Interviewer: What is the target, and where does the binder sit?

Designer: The target is a bacterial protein, the DNA-binding global transcriptional activator of the DLP12 prophage, possibly just one domain of it. A nanobody is modelled against a mostly helical site that mixes charged residues with tyrosines.

Interviewer: Here is the target sequence: MIYTSESLIKKRLRDEGTSFTEILRDTRMRYAKKLITSNSYSINVVAQKCGYNSTSYFICAFKDYYGVTPSHYFEKIIGVTDGINKTID

And the starting nanobody: QVQLVESGGGLVQPGRSLRLSCAASGYTIRFSRLAWYRQAPGKQRELVASITIVGTTNYADSVKGRFTISRDNGKNTVYLQMNSLKPEDTAVYYCNVDAPEYWGQGTQVTVSS

How should we read the comparisons?

Designer: Both the structures and the binding outcomes drawn from them are computed, not measured. Each mutant is compared with the parent sequence, the best design so far. Numbering is sequential along each chain and follows no antibody scheme.

Interviewer: What happens with p.Arg33Met and p.Glu101Tyr?

Designer: Binder Arg33, in CDR1, hydrogen-bonds to target Tyr65 and rests against Tyr65 and Tyr66, near the like-charged Arg25. Binder Glu101, in CDR3, forms a salt bridge with target Arg30. The mutant ranks lower. It has no reliable pose, and either lost polar contact could be responsible.

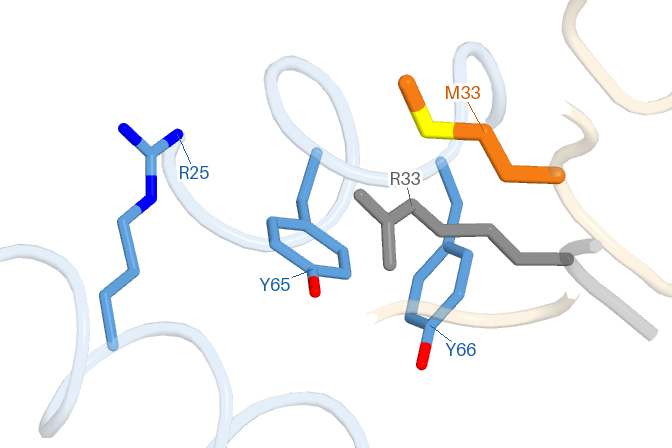
The p.Arg33Met site, with the old side chain gray, the new one orange, and target Arg25, Tyr65 and Tyr66 blue. Each close-up shows one of several predicted models, with close polar atoms joined by dashes; the description keeps to bonds found in a majority of the models.

Interviewer: And p.Asn96Ala with p.Asp98Glu, in CDR3?

Designer: Binder Asn96 grazes target Arg30. Binder Asp98 pairs with target Lys33 and hydrogen-bonds to Tyr66 and, through its backbone, Arg30. Computed binding goes down. The placement is uncertain, though glutamate may be too long for those contacts.

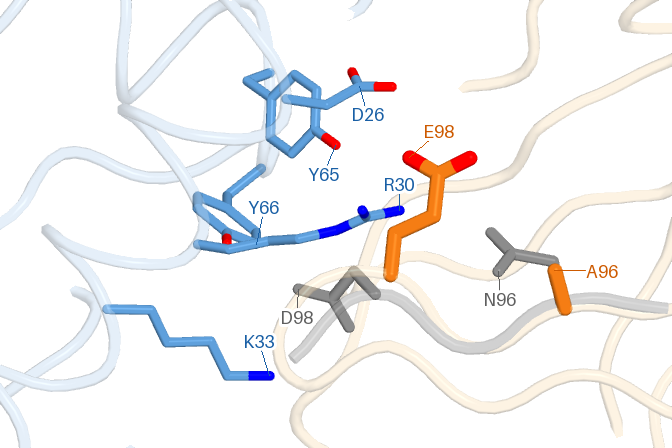
The p.Asp98Glu and p.Asn96Ala swaps, overlaid on the parent pose near target Arg30, Lys33 and Tyr66.

Interviewer: What about p.Arg33Ser alone?

Designer: This replaces the arginine lying against target Tyr65 and Tyr66, and is expected to reduce affinity. No convincing complex emerges. Arginine's reach to the tyrosines probably outweighs any repulsion from target Arg25.

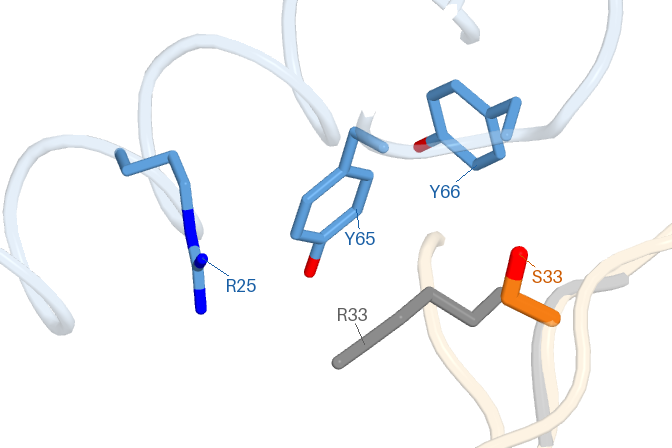
The p.Arg33Ser swap, overlaid on the parent pose beside target Arg25, Tyr65 and Tyr66.

Interviewer: How do p.Val54Arg and p.Asp98Ser fare?

Designer: Binder Val54, in CDR2, touches Gly67 in a target loop, while binder Asp98 bridges to target Lys33. The pair is computed to be unfavorable. Without a dependable pose, crowding at the loop and the lost bridge both remain possible causes.

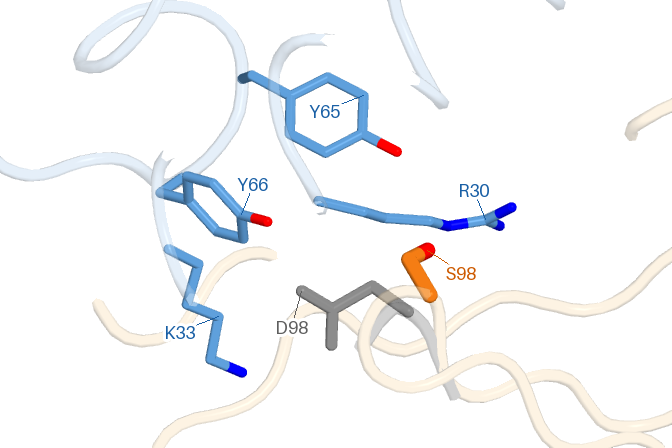
The p.Asp98Ser swap, overlaid on the parent pose near target Arg30, Lys33 and Tyr66.

Interviewer: What about p.Ser32Asp with p.Asp98Asn?

Designer: Binder Ser32 only brushes target Lys33, the salt-bridge partner of binder Asp98. Computed binding goes up sharply, and this becomes the parent sequence. Binder Asp32 now takes that bridge. Binder Asn98 packs against and hydrogen-bonds with target Asp26, Arg30 and Tyr65, and framework Arg45 gains a backbone bond with target Gly17. Moving the negative charge plausibly satisfies the lysine while letting a neutral amide approach target Asp26, but neither swap is isolated.

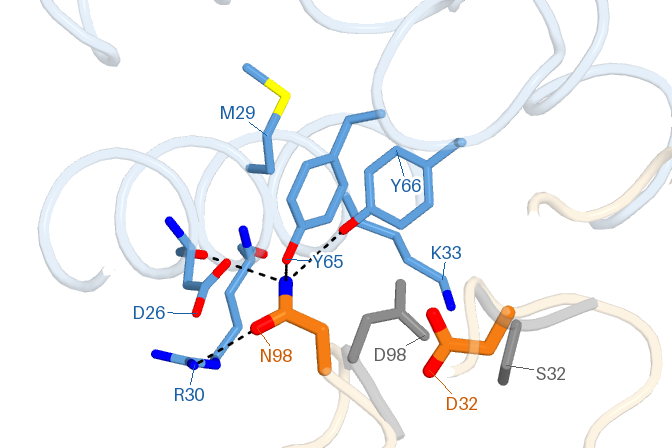
The p.Asp98Asn and p.Ser32Asp swaps near target Asp26, Arg30, Lys33 and Tyr65, with the old binder overlaid on the new pose.

Interviewer: And p.Arg33Tyr?

Designer: Binder Arg33 still bonds to target Tyr65 and leans on Tyr66. This mutant ranks far lower and cannot be placed reliably. A rigid ring seems a poor substitute for a flexible, charged chain.

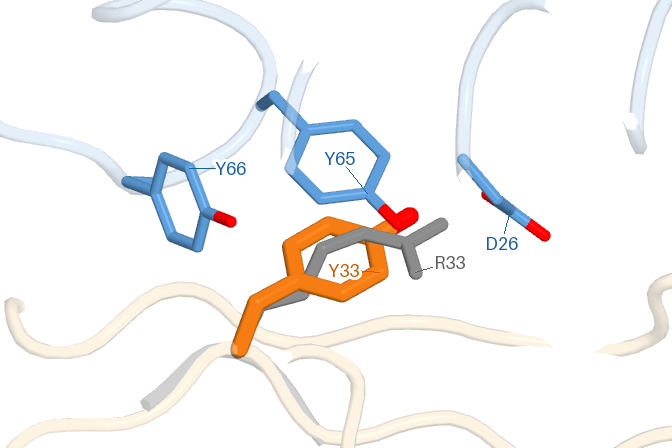
The p.Arg33Tyr swap, overlaid on the parent pose beside target Asp26, Tyr65 and Tyr66.

Interviewer: What do p.Phe31Leu and p.Asn98Val do?

Designer: Binder Phe31 covers target Lys76 and Ile77, its backbone bonding to Lys33, while binder Asn98 holds its polar network. The swaps are expected to reduce affinity. Leucine touches target Lys76 and Val80, with a backbone bond to Tyr73. Valine keeps the backbone bond to target Arg30, but its side chain cannot hydrogen-bond, which may contribute.

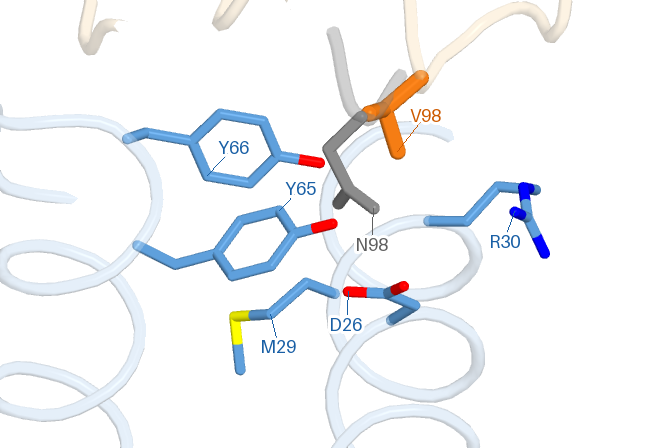
The p.Asn98Val swap among target Asp26, Arg30 and Tyr65.

Interviewer: How about p.Arg30Glu and p.Asn96Ser?

Designer: Neither the binder's own Arg30 nor its Asn96 steadily contacts the target. The mutant ranks higher, and both swaps carry forward. The new residues make no steady contact either, so the cause is unclear. Elsewhere, binder Asn98 gains a bond to target Lys33, and binder Ala99 engages target Arg30 and Tyr65, while binder Phe31, Tyr37 and Arg45 lose hydrogen bonds.

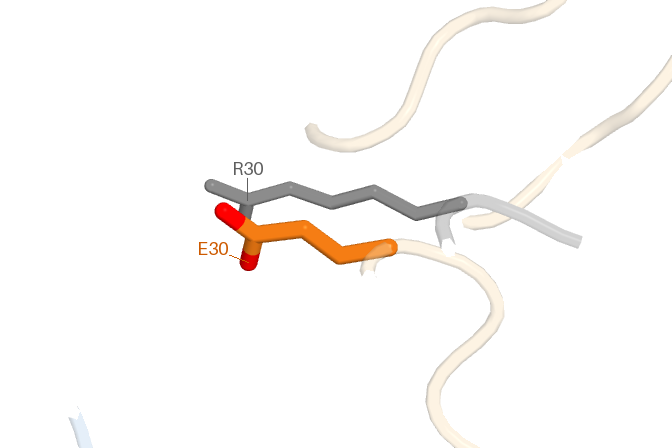
The p.Arg30Glu swap, with no target residue close enough to draw.

Interviewer: What happens with p.Pro100Lys?

Designer: Binder Pro100, in CDR3, rests against target Asp26. The swap is expected to enhance affinity and joins the parent sequence. Lysine keeps that packing and forms salt bridges with target Glu22 and Asp26, so matching this acidic patch is the likely benefit. Binder Ala99 also settles against target Asp26, and binder Glu101 against target Arg30.

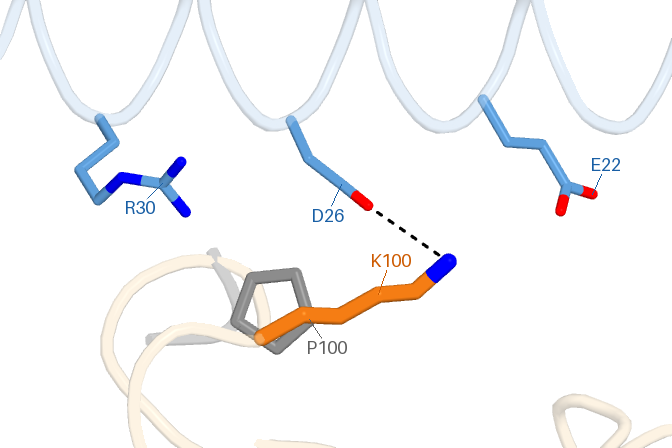
The p.Pro100Lys swap beside target Glu22, Asp26 and Arg30.

Interviewer: And p.Phe31Trp with p.Asp32Glu?

Designer: Binder Phe31 lies on target Lys76 and Ile77, and binder Asp32 pairs with target Lys33. Computed binding goes down steeply. Glutamate keeps the bridge, and tryptophan additionally reaches target Val68 and Tyr73. However, binder Tyr27, Ile53 and Asn98 lose contacts, suggesting that the added bulk unsettles its neighbors.

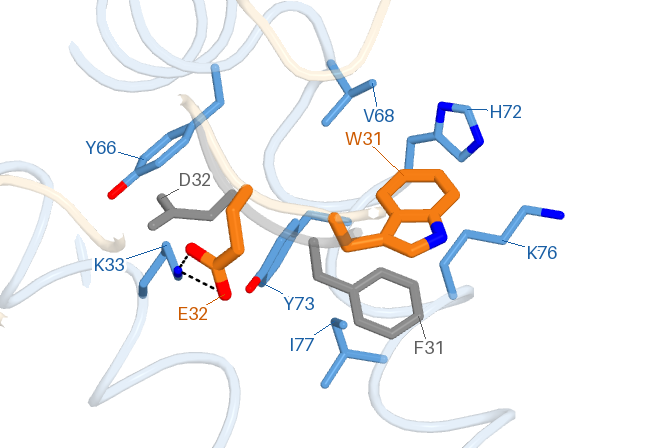
The p.Phe31Trp and p.Asp32Glu swaps near target Lys33, Val68, Tyr73, Lys76 and Ile77.

Interviewer: What about p.Thr52Tyr and p.Ile53Val, in CDR2?

Designer: Binder Thr52 sits against target Tyr66 and Gly67. Binder Ile53 bonds backbone to backbone with target Tyr66 and nestles among Tyr66, Val68, Tyr73 and Lys76. The pair is computed to be strongly unfavorable. No trustworthy pose results; tyrosine may crowd the loop, or valine may underfill the patch.

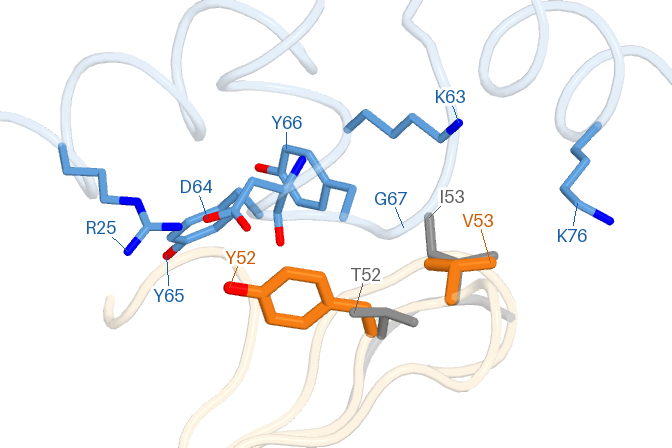
The p.Ile53Val and p.Thr52Tyr swaps, overlaid on the parent pose near target Tyr66, Gly67 and Lys76.

Interviewer: How do p.Ile53Trp and p.Lys100Arg compare?

Designer: Binder Ile53 fills that largely nonpolar patch, and binder Lys100 bridges target Glu22 and Asp26. The mutant ranks much lower. Tryptophan retains the backbone bond but stops packing against target Tyr66. Arginine keeps target Asp26 and touches Ile23, but loses Glu22. Either loss could matter.

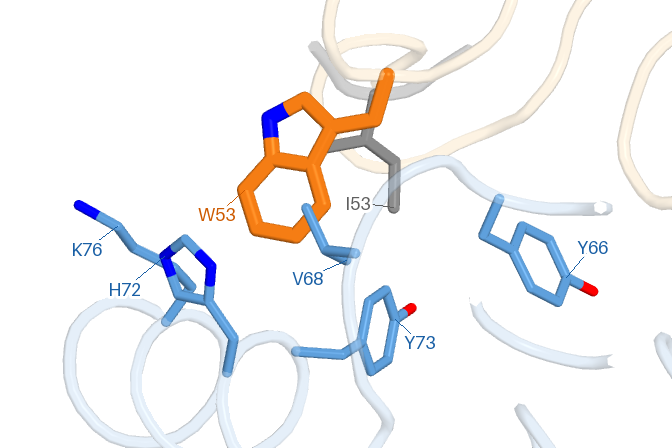
The p.Ile53Trp swap among target Tyr66, Val68, Tyr73 and Lys76.

Interviewer: And p.Tyr27Gly with p.Thr52Ser?

Designer: Binder Tyr27, in CDR1, hydrogen-bonds to target Lys33, and binder Thr52 meets target Tyr66 and Gly67. These swaps are expected to reduce affinity greatly. Glycine makes no lasting contact and serine only skims the surface, so both may be too small.

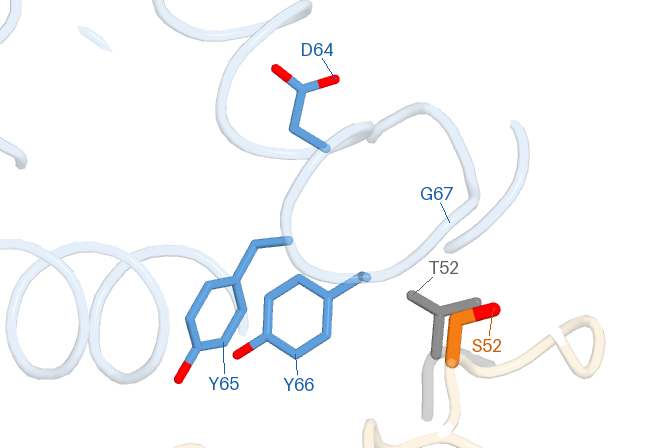
The p.Thr52Ser swap beside target Tyr66 and Gly67.

Interviewer: What comes of p.Thr52Asn and p.Lys100Pro?

Designer: The threonine touches target Tyr66 and Gly67, and the lysine pairs with target Glu22 and Asp26. Computed binding goes far down. Asparagine preserves the packing, whereas proline touches target Asp26 without any salt bridge. Binder Ala99 loses contacts too, and new bridges from binder Arg33 and Glu101 apparently fail to compensate. Losing lysine probably matters, given its earlier solo result, though asparagine may contribute.

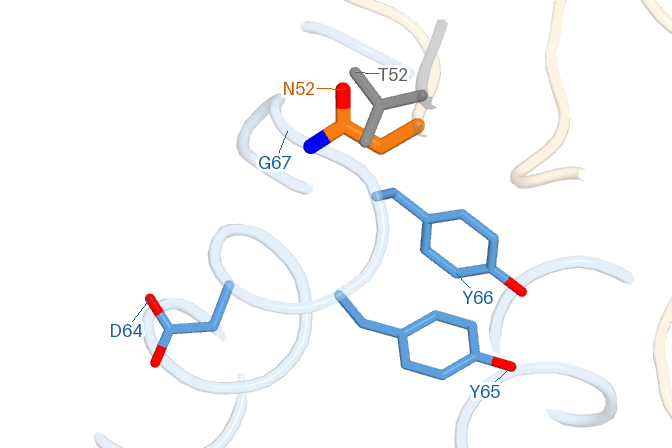
The p.Thr52Asn swap beside target Tyr65, Tyr66 and Gly67.

Interviewer: What about p.Arg33Asn with p.Asn98Asp?

Designer: Binder Arg33 engages target Tyr65 and Tyr66, and binder Asn98 bonds with target Arg30 and Lys33. This mutant ranks lower. The new asparagine bonds to the backbone of target Tyr65 and packs only on Tyr66, while aspartate bridges target Arg30 and Lys33. Those bridges may be outweighed as binder Thr52 and Ala99 lose contacts and binder Lys100 approaches the like-charged target Arg12.

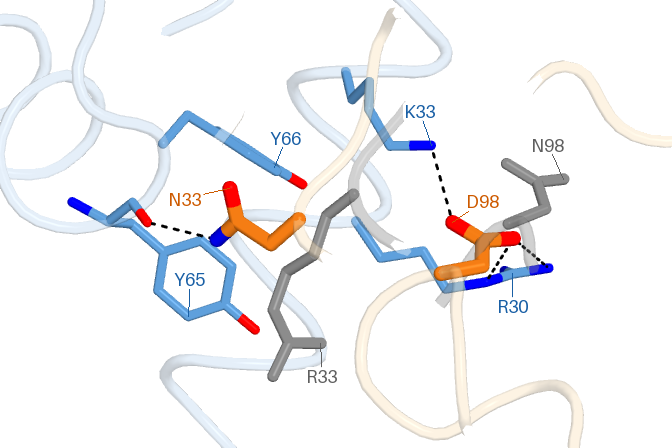
The p.Asn98Asp and p.Arg33Asn swaps near target Arg30, Lys33, Tyr65 and Tyr66.

Interviewer: And p.Asp32Glu with p.Arg33Gln?

Designer: The aspartate pairs with target Lys33, and the arginine lies against target Tyr65 and Tyr66. The combination is computed to be highly unfavorable. Glutamate preserves the bridge, but glutamine scarcely reaches the tyrosines. That loss is a plausible cause, although both mutants carrying binder Glu32 rank far lower.

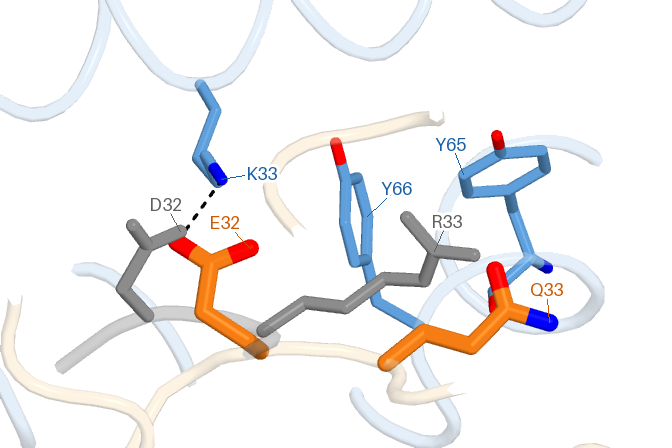
The p.Arg33Gln and p.Asp32Glu swaps beside target Lys33, Tyr65 and Tyr66.

Interviewer: How do p.Asp32Trp and p.Glu101Gln fare?

Designer: Binder Asp32 holds target Lys33, and binder Glu101 rests on target Arg30. Computed binding goes down sharply, with no settled pose. Putting a bulky, neutral ring in place of the lysine's partner could explain it, but the swaps cannot be separated.

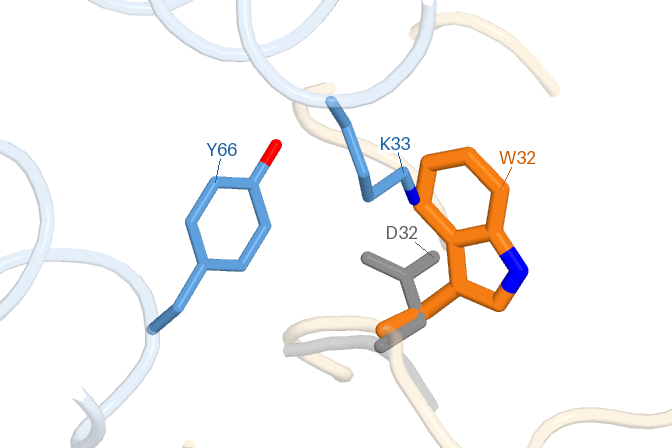
The p.Asp32Trp swap, overlaid on the parent pose near target Lys33 and Tyr66.

Interviewer: What happens with p.Ile53Ala and p.Ala99Leu?

Designer: Binder Ile53 occupies the patch around target Tyr73, while binder Ala99 fits against target Asp26, Arg30 and Tyr65. The mutant ranks far lower, and its placement is unresolved. One swap may leave a gap while the other overfills a tight space.

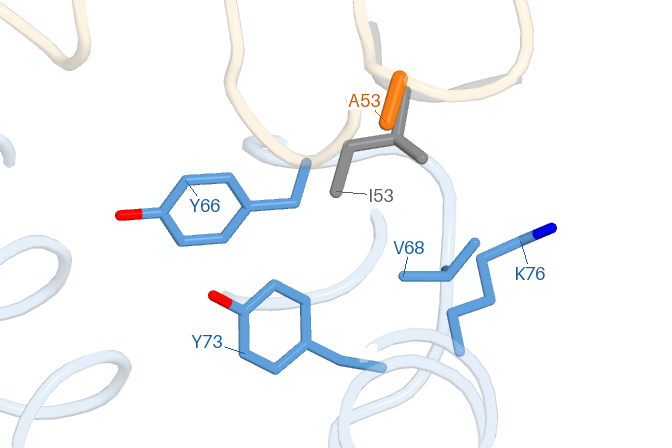
The p.Ile53Ala swap, overlaid on the parent pose among target Tyr66, Val68, Tyr73 and Lys76.

Interviewer: And p.Thr52Trp with p.Glu101His?

Designer: The threonine adjoins target Tyr66 and Gly67, and the glutamate touches target Arg30. The pair is expected to reduce affinity substantially. No reliable complex is predicted. Tryptophan may be too large, and histidine gives up a negative charge near the arginine.

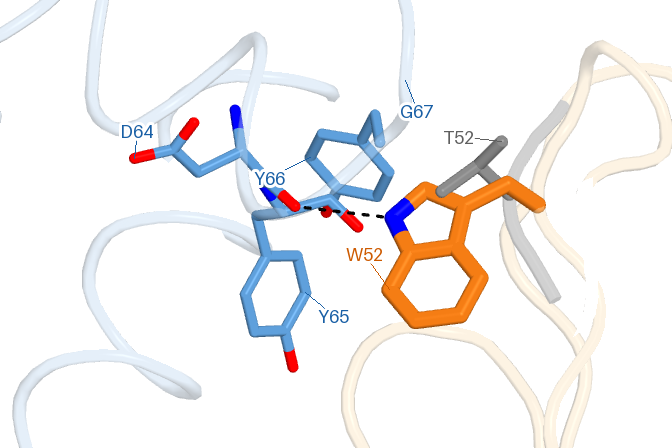
The p.Thr52Trp swap, overlaid on the parent pose near target Tyr65, Tyr66 and Gly67.

Interviewer: Which design ranks highest overall?

Designer: The one carrying p.Arg30Glu, p.Ser32Asp, p.Asn96Ser, p.Asp98Asn and p.Pro100Lys. It ranks far higher than the start, and its interface is predicted with confidence.

Its sequence is: QVQLVESGGGLVQPGRSLRLSCAASGYTIEFDRLAWYRQAPGKQRELVASITIVGTTNYADSVKGRFTISRDNGKNTVYLQMNSLKPEDTAVYYCSVNAKEYWGQGTQVTVSS

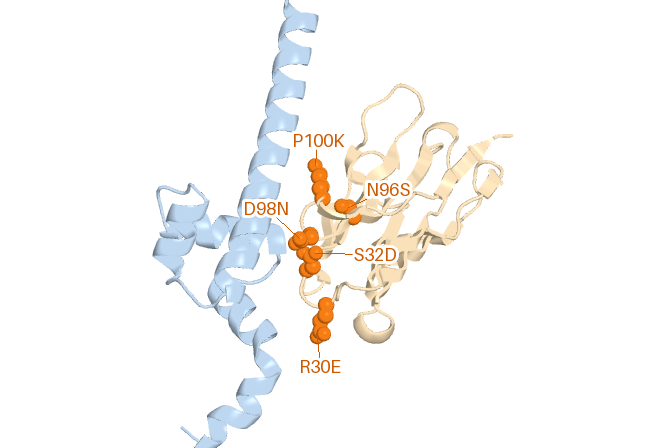
The final complex, with the target pale blue, the binder pale orange and side chains that differ from the start as orange spheres.

Interviewer: So what does this target want from a binder?

Designer: The predictions favor well-placed charges: binder Asp32 facing target Lys33, and binder Lys100 facing target Glu22 and Asp26. Around target Arg30, they favor the binder's neutral Asn98 and small Ala99, with Glu101 alongside. They also favor keeping binder Arg33 against target Tyr65 and Tyr66, and binder Tyr27 bonded to target Lys33.

For packing, they favor the binder's compact Thr52 and Val54 by target Gly67, and its hydrophobic Ile53 and Phe31 over target Tyr73, Lys76 and Ile77. Most of these preferences come from paired swaps, so those for binder Arg33 and Lys100 are the best isolated. The predictions argue against replacing that arginine, removing the matched charges, or enlarging or trimming the packing residues, even when a bigger side chain reaches more of the target.